A binder for this site on an ABM domain-containing protein has two kinds of chemistry to satisfy at once. It must cover a patch of aromatic and aliphatic side chains, and it must also accommodate the acidic, basic and polar groups around that patch, which are costly to take out of water without a partner.

The target sequence is: MANNKPKLFLFAVIQVKPEYFSAAKAALDEIIQPTLQEPGCHVFSAFVSKDRSDTLHLFECFENEDALNAHYAQDYTTSVFKKYETWLSAPVEVTKMYASSQVSWEQFHA

The starting binder is a nanobody with this sequence: EVQLVESGGGVVQPGGSLRLSCAASGFTIRSRNLYWYRQAAGIERELIASILLYVIIEYVKSVKGRFTISRDNSENTMYLQMNSLRAEDTGLYYCATNLIAYVDDEDLAHWGQGTLVTVSS

Co-folded model of the target and the binder:
Amino acid sequence: MANNKPKLFLFAVIQVKPEYFSAAKAALDEIIQPTLQEPGCHVFSAFVSKDRSDTLHLFECFENEDALNAHYAQDYTTSVFKKYETWLSAPVEVTKMYASSQVSWEQFHA
Amino acid sequence: EVQLVESGGGVVQPGGSLRLSCAASGFTIRSRNLYWYRQAAGIERELIASILLYVIIEYVKSVKGRFTISRDNSENTMYLQMNSLRAEDTGLYYCATNLIAYVDDEDLAHWGQGTLVTVSS
């Protein structure tokens, strides 16, 4: 039978040293398309903060924890985070979530 | 040979602080996922804190705000600063590591021997 477990959603907050913000955004932008091509990735969207020039936000959705771990294991993902070790002003803050309703899944397609 | 040696455990009163160290040899901690686990008598090990993918730090709810995981790449050592200790924090504390590809995979982790923390009034 098909697995009916809920999809795994994430918010990530990435605080960047101001002098590295453009580089950090560019590095993140480069992995958007490869990440979206991963079989277990449903959403991978990057945002800049409206009020802060040094903060990047991610909204993500993966099939499950295994799919998230597969994304974390990709060379392009680890390469970005290795650069971020010296570019960020704080550790990446990740919040893991499930949708509060089954209907809300389709609201993220556009 | 990969080796991890924990130290800094001891007996402390509730509300006290301890700093645990995890000294690594045979590999560079910068390129690894790093974990702290604890085990109370008679129960399974519990993941309590981690440094993942160079930059992601995670804590379980019961220690968040009280414990701080950190590393010093020049000393090849990971730390756990434990503040506001409670009786339920008593247990054997282990550090562990694995390659980036094996995030949270206990079967593929290298483990230390553990250091005992006792919180007693």

All structures and effects on binding described here are computed predictions, not laboratory measurements. Residues are numbered sequentially along each chain, with no antibody numbering scheme.

At the start, the binder's CDR2 residues L53 to I57 lie across target Y72, F81, K82, Y84, E85, L88, P91 and V92. Binder R30 in CDR1 and R71 in the framework form salt bridges with target E85, to which framework N73 also hydrogen bonds. In CDR3, I100 touches target T78 and V103 touches target N69. Every mutation is in the binder, and each variant is compared with the parent sequence, meaning the best design up to that point.

Q: What does V55T, in the middle of CDR2, do?

A: Predicted affinity is about the same, and the parent sequence keeps valine. V55 nestles against target F81, Y84, E85, L88 and V92, and its backbone hydrogen bonds to that of V92. Threonine, similar in shape but more polar, retains only the hydrogen bond. The contacts do not explain why the lost packing costs so little.

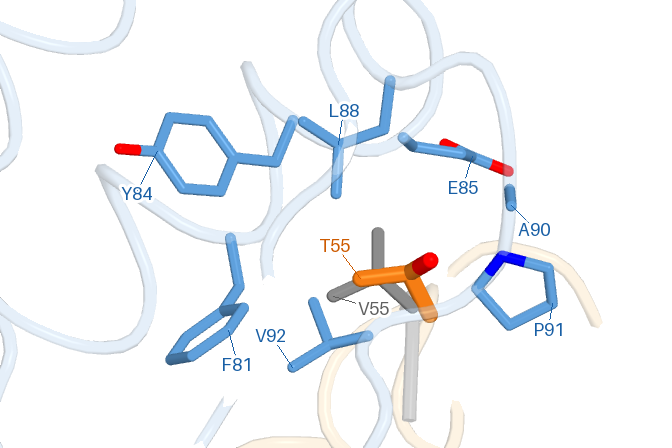
V55T is shown with the old side chain in gray, the new one in orange, and target residues including F81, Y84, L88 and V92 in blue. Dashes in these pictures mark polar contacts in a single prediction; the text goes by what most predictions agree on, which may be fewer bonds.

Q: How does a variant with Y54L, V55E and I57H in CDR2 fare?

A: Its predicted affinity is far lower, so it is dropped. In the parent sequence, Y54 lies on target F81, K82 and E85, V55 sits in the nonpolar patch, and I57 meets target P91. The variant cannot be placed reliably on the target. A carboxylate among nonpolar groups and near target E85 is a plausible liability, though its effect is not isolated.

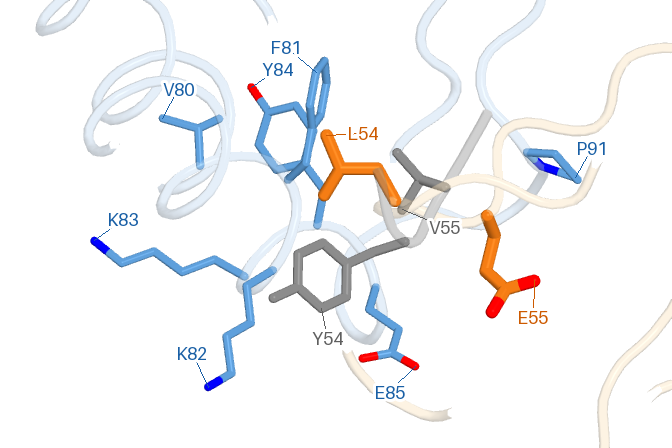
Y54L and V55E are laid onto the parent sequence's pose, near target F81, K82, Y84 and E85.

Q: What happens with Y54T and I56V in CDR2, plus I100F in CDR3?

A: Predicted affinity falls steeply, and the parent sequence stands. The mutations shrink Y54 and I56, which both touch target F81, and enlarge I100 beside target T78. No dependable binding geometry emerges, so poorer coverage of the aromatic patch is only a possible cause.

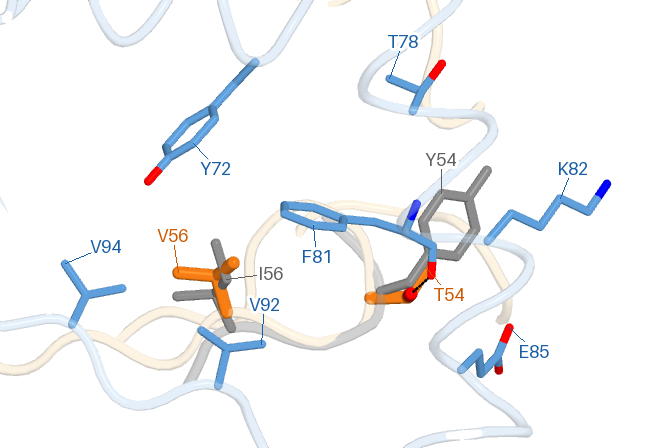
I56V and Y54T appear with target Y72, F81, K82, E85 and V92.

Q: And the CDR2 combination L53V, V55N and E58Q?

A: This variant is discarded, with much lower predicted affinity. Beforehand, L53 rests on target Y72 and F81, V55 occupies the patch, and E58 only grazes target V94 and K96. The new contacts are uncertain. Shortening one nonpolar side chain and turning another into an amide may weaken the hydrophobic center.

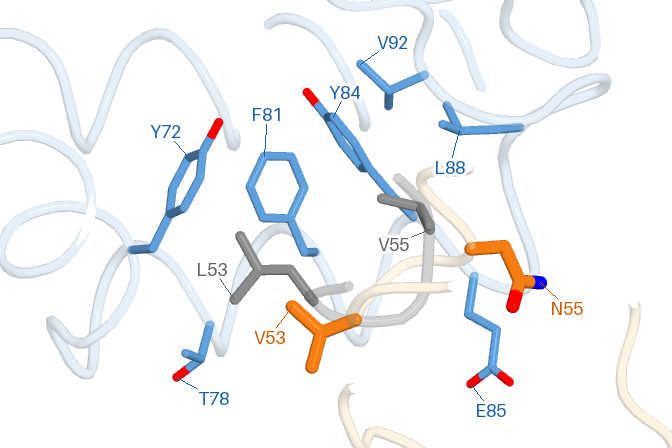
V55N and L53V are overlaid on the parent sequence's pose, beside target Y72, F81, Y84 and V92.

Q: What follows from pairing I56L with E58H in CDR2?

A: Predicted affinity is again far lower, and neither mutation is kept. I56 fits against target Y72, F81 and V92, while E58 is peripheral. Leucine has the volume of isoleucine but branches differently, which could spoil the fit. Without a trustworthy pose, however, the histidine cannot be ruled out as the cause.

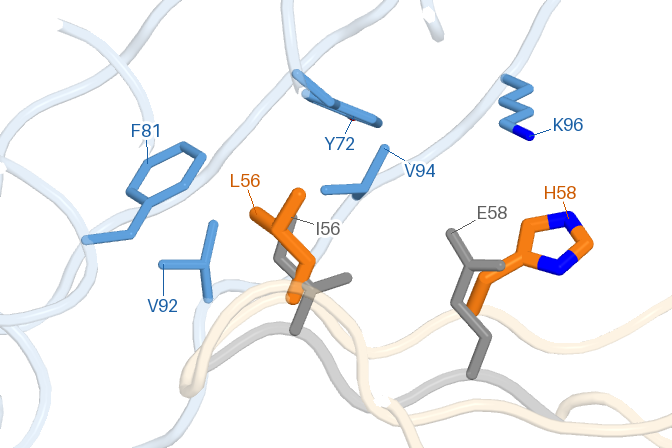
I56L and E58H are drawn with target Y72, F81, V92, V94 and K96.

Q: What is the effect of S31E in CDR1 together with L52I in CDR2?

A: Predicted affinity is higher, and both mutations enter the parent sequence. Neither original residue has a persistent contact with the target. Now E31 forms a salt bridge with target K82, and I52 leans on target Y72. The charge pair, the added nonpolar contact or both could account for the gain.

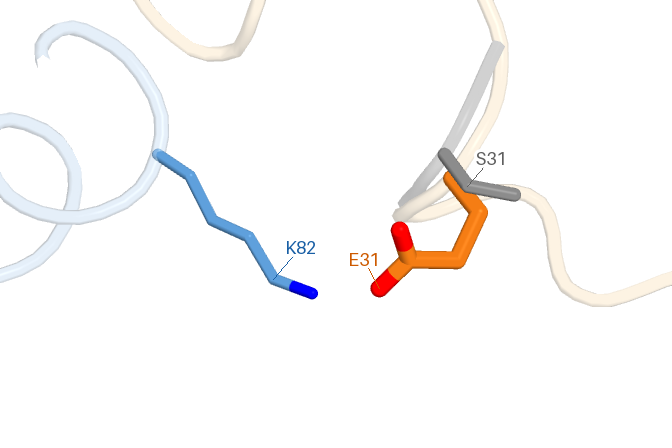
S31E is shown beside target K82.

Q: How do Y54Q in CDR2 and A101M in CDR3 compare with this parent sequence?

A: They give lower predicted affinity and are set aside. Q54 keeps the contact with target E85 but gives up target F81 and K82. Binder R30 also loses its packing against target E85, as does binder V55 against target Y84. M101 reaches target T78, where alanine only brushed target A73, but this apparently does not offset the losses.

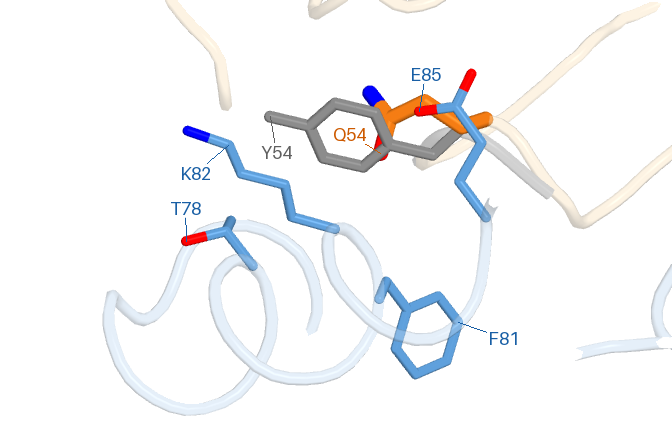
Y54Q appears among target T78, F81, K82 and E85.

Q: What comes of A101K, V103T and L108I, all in CDR3?

A: Predicted affinity rises, and this variant becomes the parent sequence. K101 lies along target A73 and forms a salt bridge with target D75. T103 preserves the contact that valine now has with target Y72 and adds a hydrogen bond to target N69. Position 108 has no lasting target contact either way. The new polar pairings probably outweigh two costs: binder I100 leaves target T78, and binder D104 comes near the like-charged target D66.

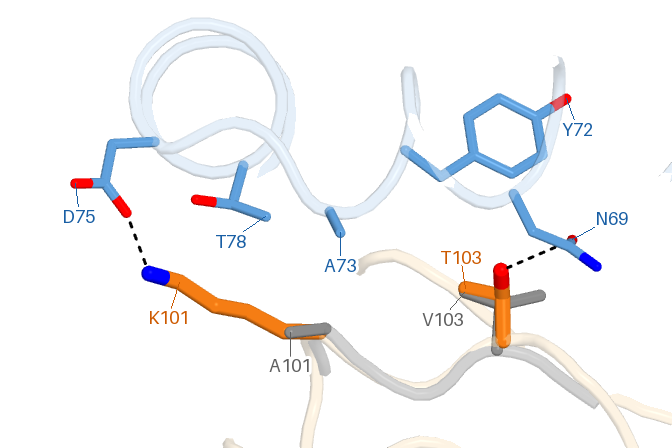
V103T and A101K are shown with target N69, Y72, A73 and D75.

Q: What if CDR3 then takes K101P and T103V?

A: The result is lower predicted affinity, so K101 and T103 stay. Proline touches target A73 and T78 but cannot pair with target D75, and valine, lacking a hydroxyl, merely skims target N69. Binder D104 is no longer close to target D66, yet the lost interactions seem to matter more.

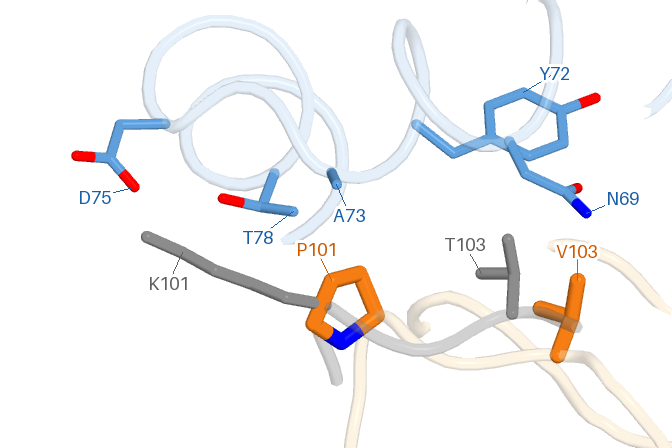
K101P and T103V are seen near target N69, A73, D75 and T78.

Q: What does I57A in CDR2 do on its own?

A: It makes predicted affinity far lower, and isoleucine is retained. Alanine still touches target P91, but other contacts shift. Binder I56 trades target Y72 for target V94, K101 loses its salt bridge to target D75, and T103 loses its hydrogen bond to target N69. The larger side chain may therefore help hold the whole binder in position.

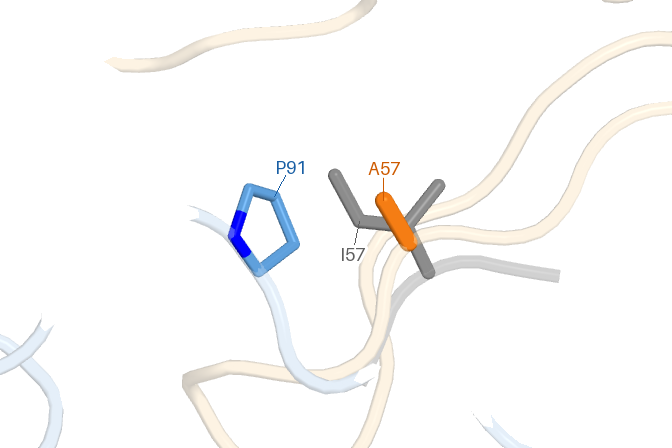
I57A is shown next to target P91.

Q: How does D105P in CDR3 affect the design?

A: Predicted affinity is higher, and proline joins the parent sequence. Neither side chain makes a steady contact with the target, so contacts do not explain the gain. Proline might restrict the loop to a useful shape, or removing a negative charge might help near an acidic part of the target.

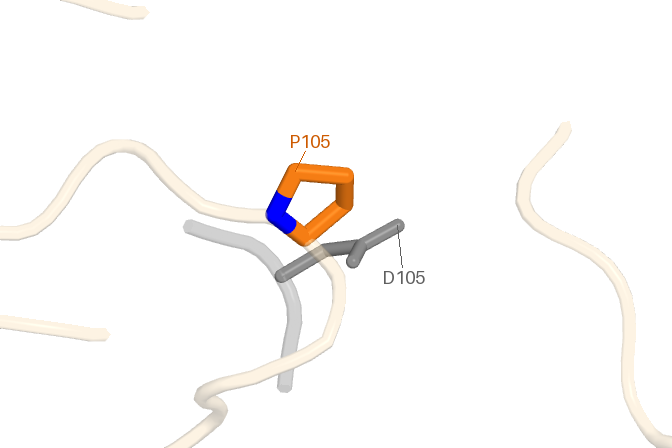
D105P is shown with no target residue close enough to be drawn.

Q: What about E31T, I52V and K101A, one in each CDR?

A: Predicted affinity drops sharply, and the variant is rejected. The salt bridges from E31 to target K82 and from K101 to target D75 both vanish, as does the now faint contact of I52 with target Y72. A101 hardly reaches target A73. The lost charge pairs are the likeliest cause, although their shares cannot be separated.

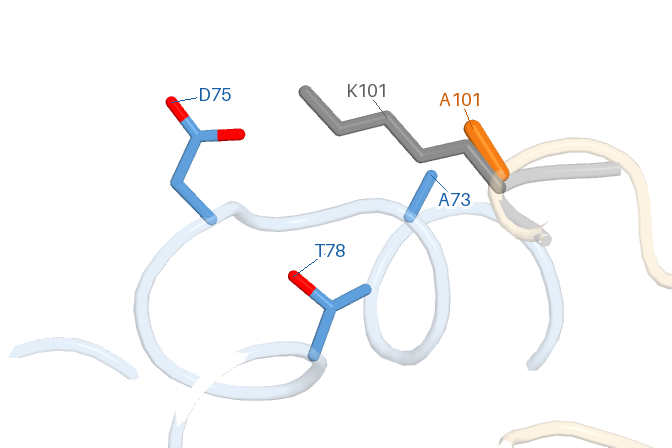
K101A appears with target A73, D75 and T78.

Q: V55I adds a single carbon to CDR2. What is the outcome?

A: Predicted affinity is much lower, so valine remains. Isoleucine touches the same target residues, but the backbone hydrogen bond to target V92 is gone, and binder R30 gains a contact with target K82. The extra bulk plausibly holds the backbones apart. This reading fits V55T, which keeps the size, the bond and roughly the same predicted affinity.

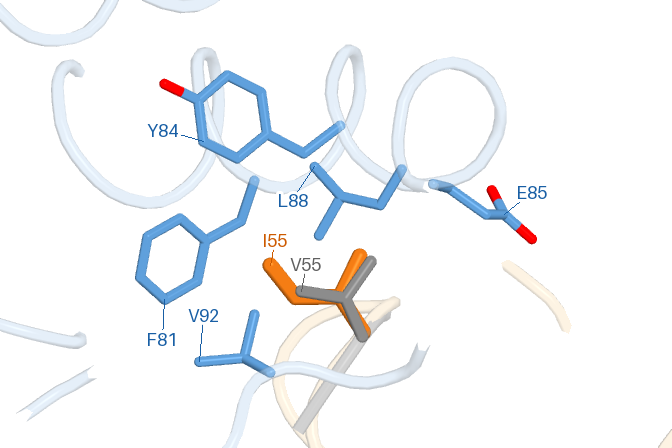
V55I is drawn among target F81, Y84, E85, L88 and V92.

Q: How does the design respond to K101F in CDR3?

A: Far lower predicted affinity results, and lysine is kept. Phenylalanine settles on target T78, giving up the contact with target A73 and the salt bridge to target D75. As a lone mutation, it gives the clearest sign that this edge of the site prefers a flexible, positive side chain to hydrophobic bulk.

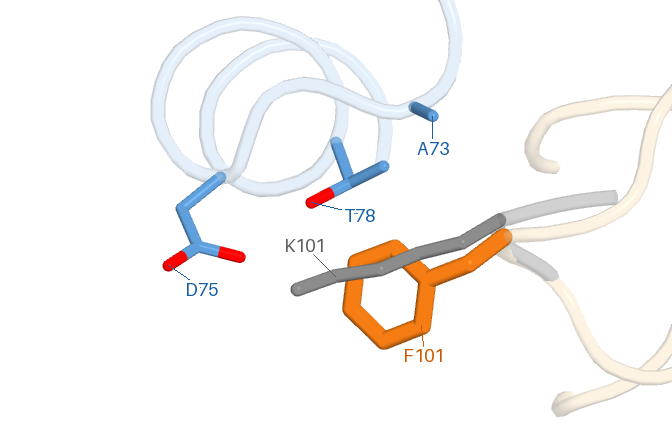
K101F is shown near target A73, D75 and T78.

Q: What do E31W in CDR1 and V55L in CDR2 produce together?

A: Predicted affinity is far lower, leaving the parent sequence unchanged. Tryptophan lies against target K82 but cannot form a salt bridge. Leucine keeps the backbone hydrogen bond to target V92 while losing its packing there. Binder R30 no longer packs against target E85, nor binder K101 against target A73. Lost charge pairing, crowding or both may be responsible.

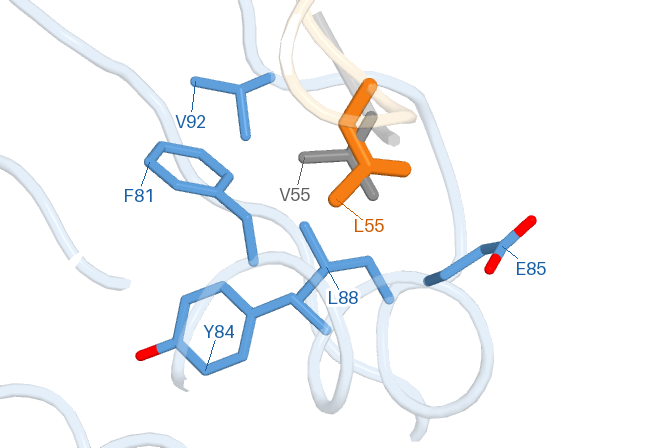
V55L appears with target F81, Y84, E85, L88 and V92.

Q: What is the effect of D104Y in CDR3?

A: Predicted affinity is lower, and aspartate stays. D104 sits near the like-charged target D66, whereas tyrosine hydrogen bonds to that residue and rests against both it and target N69. These contacts look more favorable and do not explain the result.

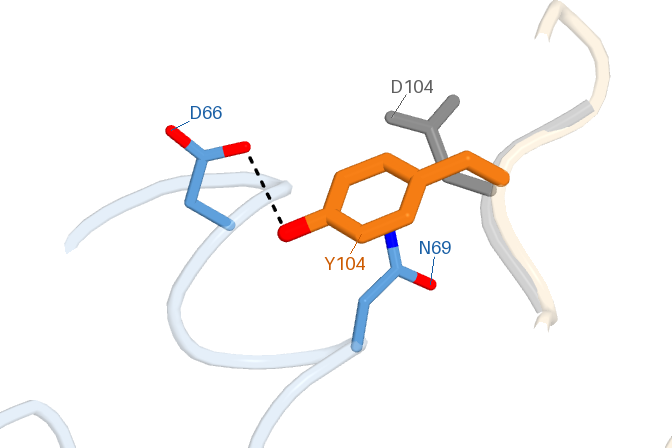
D104Y is shown beside target D66 and N69.

Q: How does R30Q in CDR1 fare alongside I52T and L53T in CDR2?

A: The variant has much lower predicted affinity and is not carried forward. In the parent sequence, R30 pairs with target E85 despite lying near target K82, I52 brushes target Y72, and L53 covers target Y72 and F81. The variant has no reliable modelled placement. Removing a salt bridge while bringing hydroxyls toward aromatic rings could explain the loss.

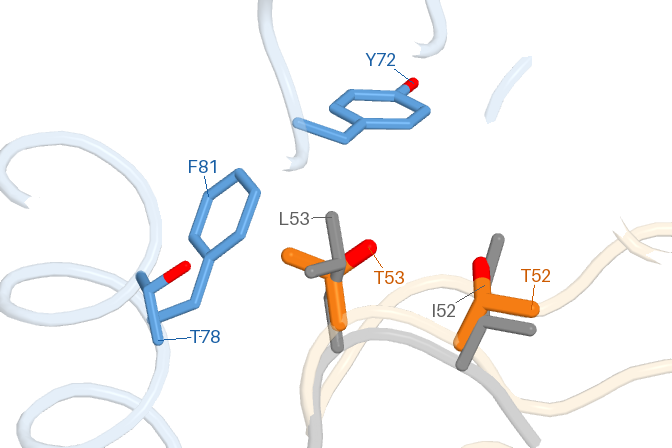
L53T and I52T are drawn with target Y72, T78 and F81.

Q: What happens with E31I in CDR1 and K101N in CDR3?

A: Predicted affinity is far lower, and the parent sequence holds. Salt bridges to target K82 and D75 give way to neutral side chains with no consistent target contact. This again suggests that complementary charges around the patch are valuable.

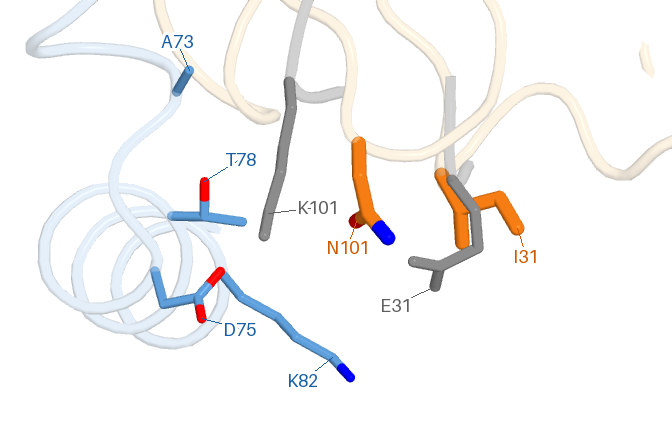
K101N and E31I are shown with target A73, D75, T78 and K82.

The best design overall carries S31E, L52I, A101K, V103T, D105P and L108I. Its predicted affinity is far higher than that of the starting nanobody, and its interface is modelled with confidence.

Its sequence is: EVQLVESGGGVVQPGGSLRLSCAASGFTIRERNLYWYRQAAGIERELIASIILYVIIEYVKSVKGRFTISRDNSENTMYLQMNSLRAEDTGLYYCATNLIKYTDPEDIAHWGQGTLVTVSS

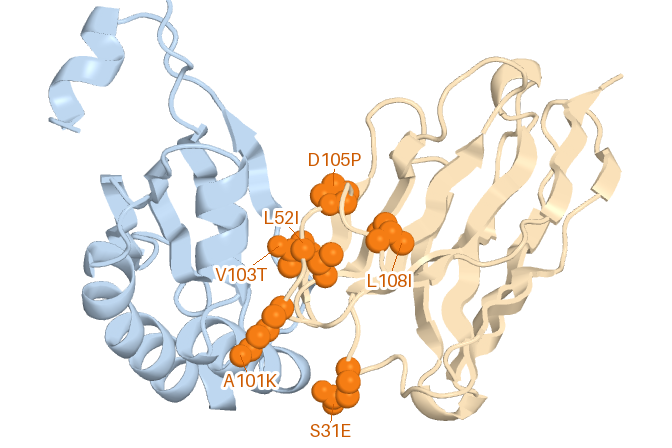
The whole final complex shows the target in pale blue and the binder in pale orange, with side chains that differ from the start as orange spheres.

For this target, the predictions favor a closely fitted, largely hydrophobic CDR2. Binder L53 and I56 cover target Y72 and F81, aromatic Y54 spans target F81, K82 and E85, and I57 supplies bulk at target P91. Binder position 55 suits a small, beta-branched side chain that permits the backbone hydrogen bond to target V92.

Around that center, the predictions favor complementary polar groups: binder R30 and R71 for target E85, an acid at 31 for target K82, lysine at 101 for target D75, and threonine at 103 for target N69. Of these, only the lysine is tested by a single mutation. Proline is favored at binder position 105 despite having no steady target contact.

The changes to avoid, by these predictions, are enlarging binder position 55, trimming 57, removing the salt bridges, and making several CDR2 residues smaller or more polar together. Even an apparent charge clash may be better left alone, since binder D104 gives higher predicted affinity than a tyrosine in its place.